Student: The target is a DRBM domain-containing protein from Auriculariales: MSALDHWVMTLNNYFQTPGRRSTNELQWTETLAGATWTATVEVERVGSFRGTGASRKAAREMAAQAAYTWLTTDRRPA

The starting nanobody is: QVQLQESGGGLVQAGGSLRLSCAASGYPISSFSVGWYRQAPGKEREFVAAIDRRGNTLYADSVKGRFTISRDNAKNTVYLQMNSLKPEDTAVYYCAAKLRVYSLDFYWGQGTQVTVSS

Tutor: All structures and changes in binding discussed here are predictions, not measurements.

Student: Numbering the nanobody sequentially, the first mutant is G35I+D105E. G35 in CDR1 grazes target W70, and D105 in CDR3 forms a salt bridge with target R45. What happens?

Tutor: The pair is expected to hurt. No reliable binding pose emerges, and neither mutation can be blamed alone.

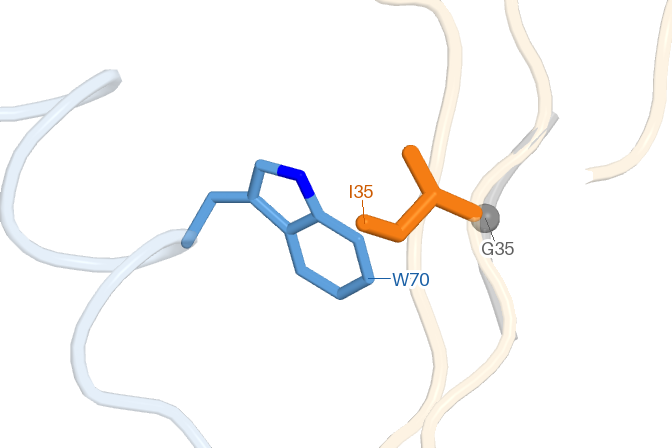
G35I overlaid on the earlier pose near target W70, with the old side chain gray, the new one orange and the target's residues blue. Here and below, any dashes link polar atoms that lie close in one sampled model; the text counts only contacts that most of the models share.

Student: D52 in CDR2 sits near target D74, another negative charge. What about D52E?

Tutor: It is expected to hurt, leaving the pose uncertain. Glutamate keeps the charge and adds length, which may fit poorly here.

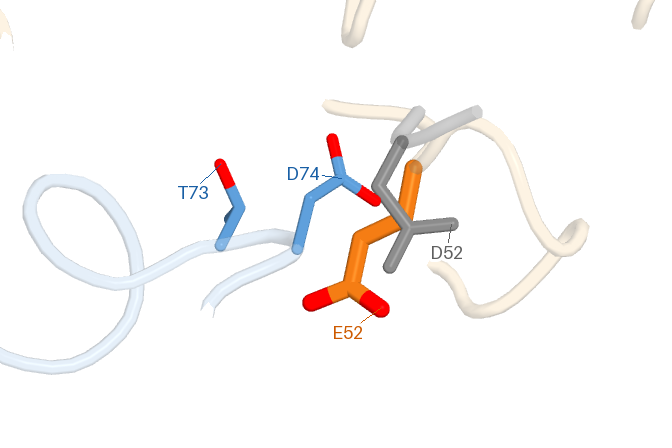
D52E beside target T73 and D74.

Student: S33 in CDR1 rests against target W70 and hydrogen-bonds to T73 and D74. How does S33I fare?

Tutor: Expect it to hurt. The nanobody cannot be placed with confidence, perhaps because isoleucine lacks the hydroxyl for those bonds.

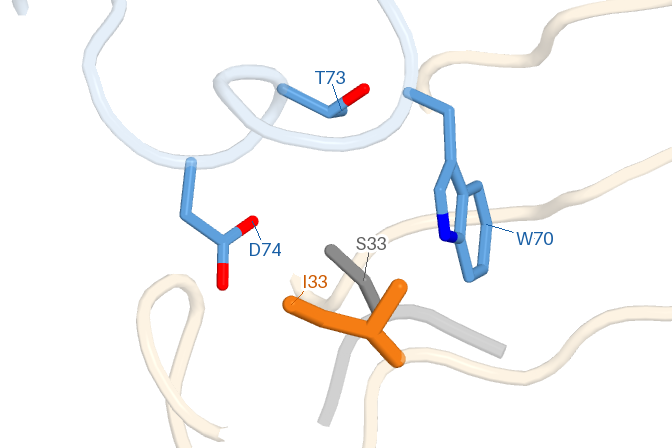
S33I among target W70, T73 and D74.

Student: And R53K? This CDR2 arginine lies against target D74, making a salt bridge and a backbone hydrogen bond.

Tutor: Little change is expected, so R53 stays. Lysine keeps the packing and backbone bond without the salt bridge, suggesting that the bridge is dispensable.

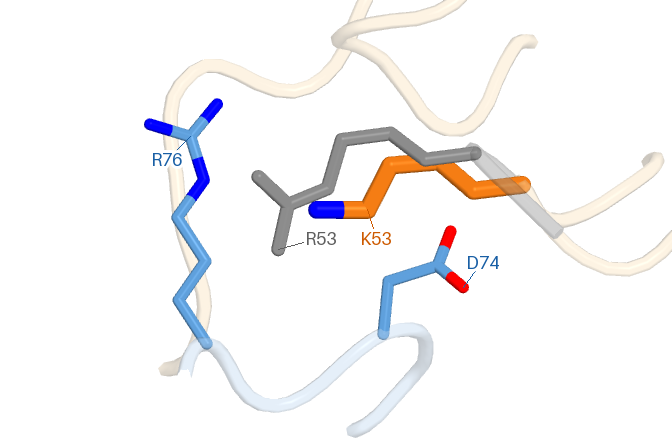
R53K with target D74 and R76.

Student: D52R+L104F reverses the charge near target D74 and enlarges a CDR3 leucine that brushes target residues including F15, V46 and L71. What is the result?

Tutor: Together they are expected to hurt. Opposite charges could attract, but there is no dependable pose to show that, or to reveal which mutation is responsible.

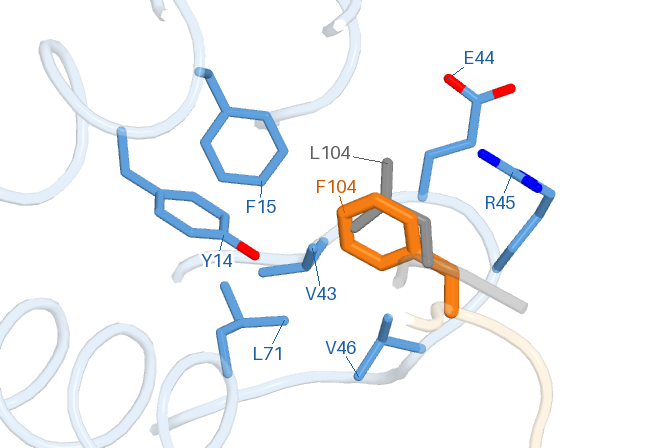
L104F with target Y14, F15, R45, V46 and L71.

Student: What about F32L+D105I? F32 in CDR1 has no lasting target contact, while D105 pairs with target R45.

Tutor: This mutant is expected to hurt, and its placement is unresolved. Isoleucine cannot form the salt bridge, though F32L might also contribute.

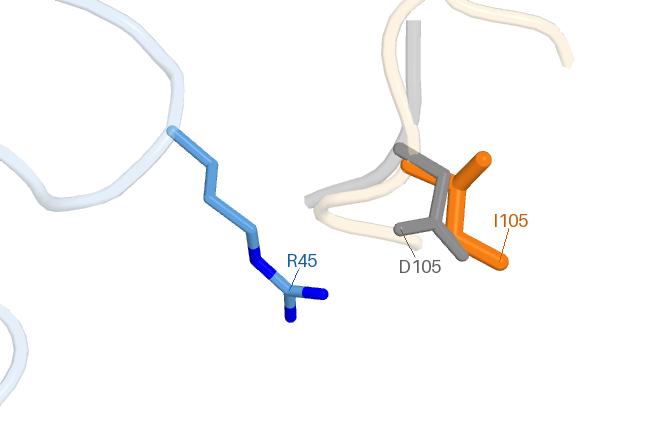
D105I near target R45.

Student: And D105P alone, at that same partner of target R45?

Tutor: Proline is expected to hurt, with no trustworthy pose. It removes the charge but also restricts the backbone, so the cost may lie in the loop's shape.

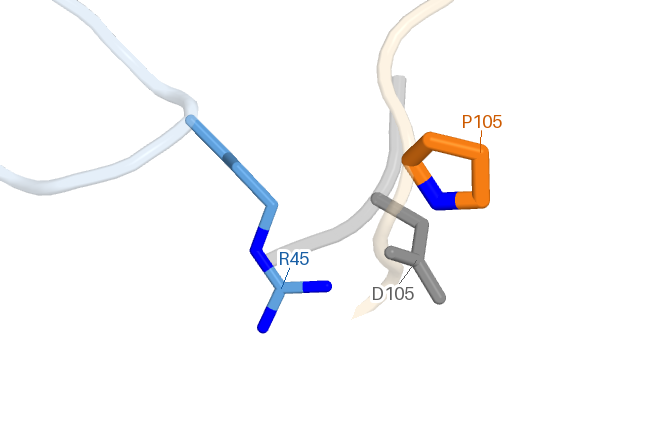
D105P near target R45.

Student: D52L removes the negative charge beside target D74. How does that go?

Tutor: It is expected to hurt, and no clear pose forms. Glutamate and leucine both fall short, so a short polar side chain may matter more than relieving repulsion.

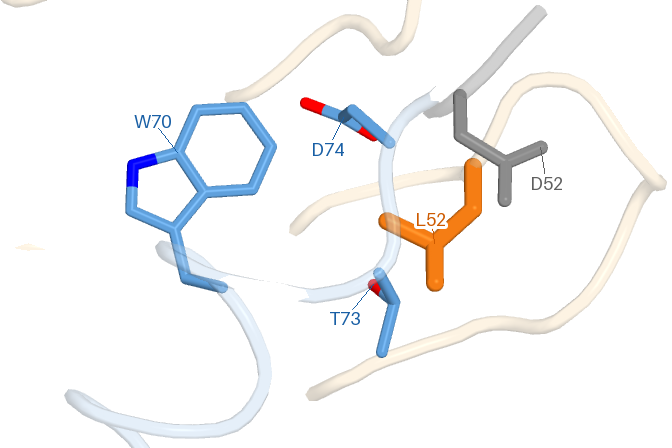
D52L with target W70, T73 and D74.

Student: What does S33R do to the serine's site, where it bonds to target T73 and D74?

Tutor: Arginine is expected to hurt, and its contacts cannot be assigned reliably. Taken with S33I, this suggests room for only a small side chain.

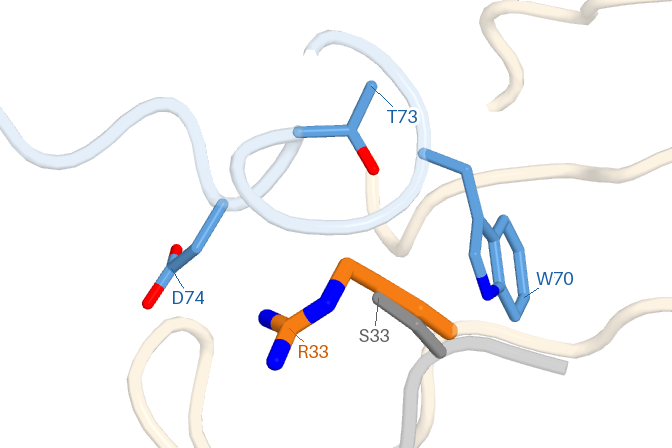
S33R among target W70, T73 and D74.

Student: And G35L, at the glycine just touching target W70?

Tutor: That is expected to hurt, so the starting nanobody remains the best design so far. The pose is uncertain, but added bulk plausibly crowds the tryptophan, which would also fit the mutant containing G35I.

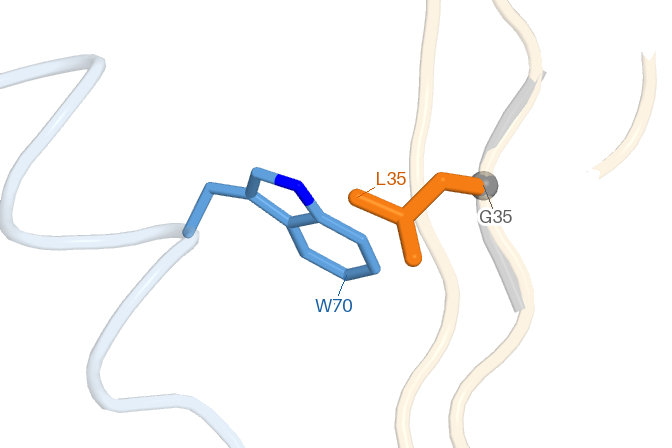
G35L overlaid on the earlier pose near target W70.

Student: In V34I+F106L, V34 in CDR1 grazes target W70, and F106 in CDR3 presses against target V46 and W70. What follows?

Tutor: The pair is expected to help greatly, and becomes the best design so far. I34 and L106 keep the same partners, so the contacts do not explain the gain. Hydrophobic packing may fit better, but neither mutation can take sole credit.

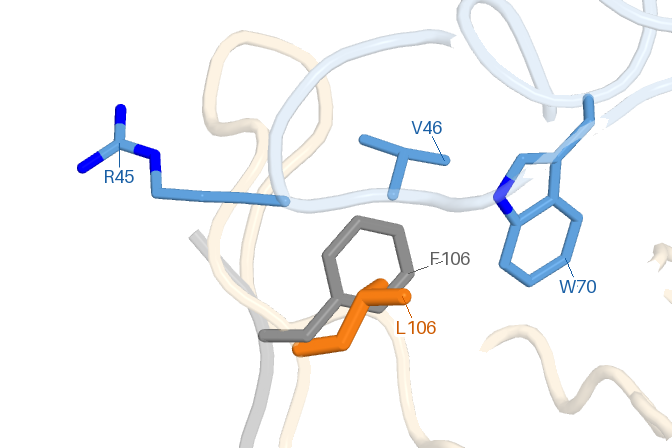
F106L with target R45, V46 and W70.

Student: In this design, L104 lies against target F15, V46 and L71. What about L104G?

Tutor: Glycine is expected to help and is carried forward. It only brushes target R45 and V46. Binder V101 leaves target D74 and R75, and binder K43 approaches the like-charged target R50. None of that obviously explains the gain; a more flexible CDR3 may settle more comfortably.

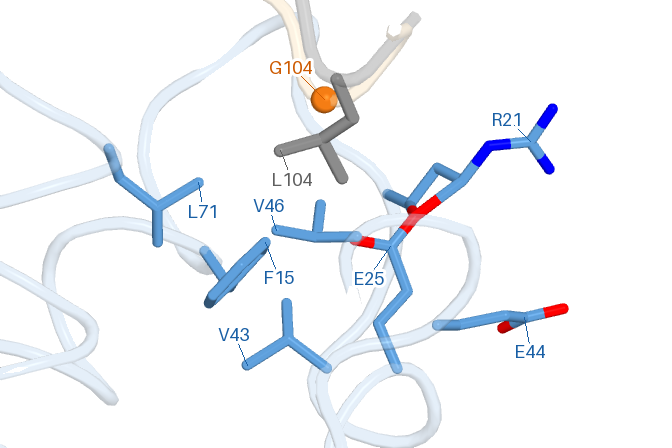
L104G with target F15, R21, E25, V46 and L71.

Student: D105 now makes only slight contact with target R45. What does D105Q do?

Tutor: It is expected to make little difference, so D105 stays. Glutamine finds no consistent partner, and the charge appears unnecessary in this version of the loop.

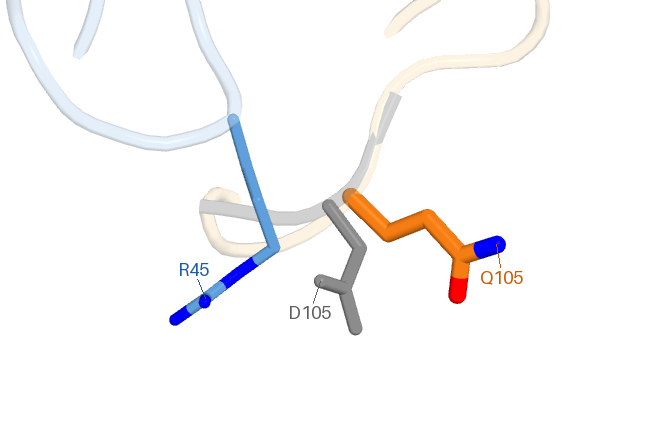
D105Q near target R45.

Student: And G104R, where glycine skims target R45 and V46?

Tutor: It is expected neither to help nor to hurt, and G104 is kept. Arginine meets target F15 and V46 and forms a salt bridge with E25, but sits near the target's positive R45. Binder Y102 gains a backbone hydrogen bond to target Y14, while binder K98 loses one to the backbone of target T73. These effects may cancel.

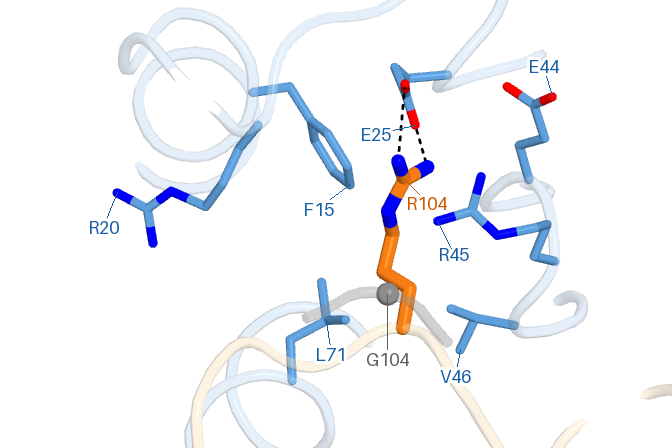
G104R with target F15, E25, R45 and V46.

Student: S103 in CDR3 has no persistent contact with the target. How does S103R fare?

Tutor: It is expected to help, giving a new best design so far. R103 itself only grazes target R21. However, binder V101 now meets target Y14 and T72, and the backbone of binder Y102 bonds to Y14. Binder K43 is no longer near target R50, though K98 loses its bond to the target's T73 backbone. The benefit may come indirectly, through a repositioned loop.

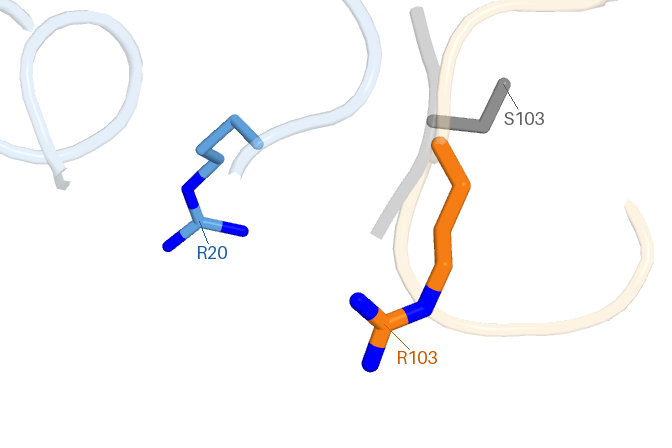
S103R with target R20.

Student: What if R103H replaces that arginine, with its light touch on target R21?

Tutor: Histidine is expected to hurt, so R103 stays. It grazes target Y14 instead. Such faint contacts explain little, though arginine's length or charge may suit the loop.

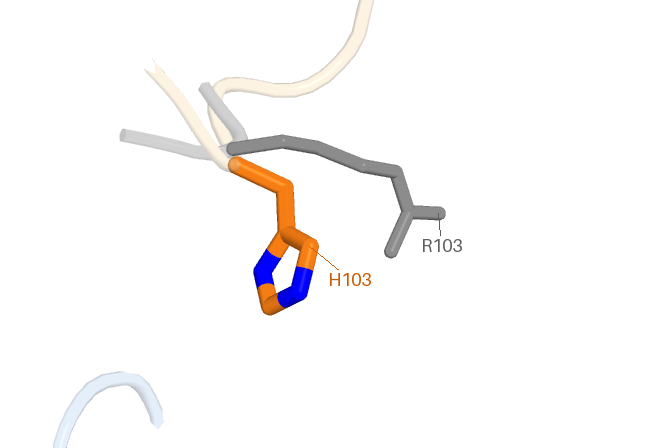
R103H, with no target residue close enough to draw.

Student: K98 in CDR3 lies against target W70 and L71, hydrogen-bonding to the W70 backbone and to T73. What about K98R?

Tutor: It is expected to hurt badly, and K98 is retained. Arginine bonds to the backbones of target W70, L71 and T73, but binder S33 loses its bonds to target T73 and D74, and binder D52 stops packing against T73. The larger charged group probably disrupts the neighboring network.

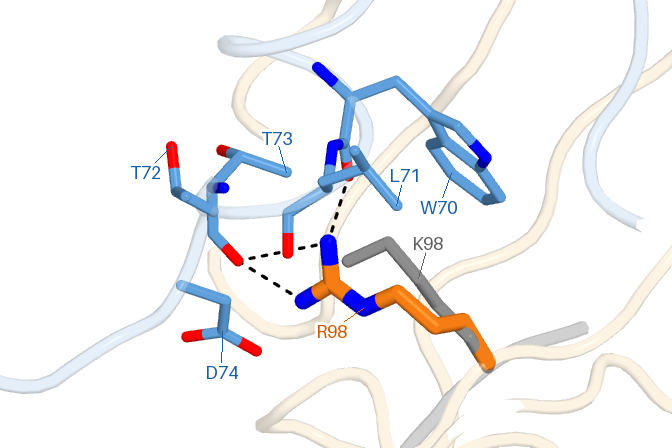
K98R with target W70, L71, T72, T73 and D74.

Student: Which design comes out best overall?

Tutor: V34I+S103R+L104G+F106L, predicted to bind far better than the start: QVQLQESGGGLVQAGGSLRLSCAASGYPISSFSIGWYRQAPGKEREFVAAIDRRGNTLYADSVKGRFTISRDNAKNTVYLQMNSLKPEDTAVYYCAAKLRVYRGDLYWGQGTQVTVSS

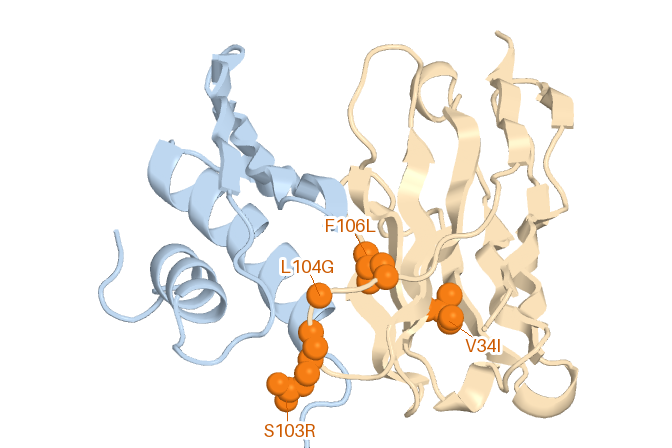
The final complex, with the target pale blue, the binder pale orange and the mutated side chains as orange spheres.

Student: What does this target want from a binder?

Tutor: The predictions favor hydrophobic cover around target W70 and V46. The binder's framework aromatics Y37 and F47 supply it, along with A50, L58 and L106, the last favored together with I34. Binder R45 and F47 also pair their backbones with target S48.

Around target T73 and D74, they favor closely fitted polar groups: a small serine at binder position 33, aspartate at 52 and lysine at 98, while 53 accepts arginine or lysine. In CDR3 they favor arginine at 103 and glycine or arginine over leucine at 104, with V101 and Y102 reaching target Y14.

They disfavor bulk at binder positions 33 and 35, glutamate or leucine at 52, proline at 105 and especially arginine at 98, where keeping the charge is not enough to keep the neighboring hydrogen bonds.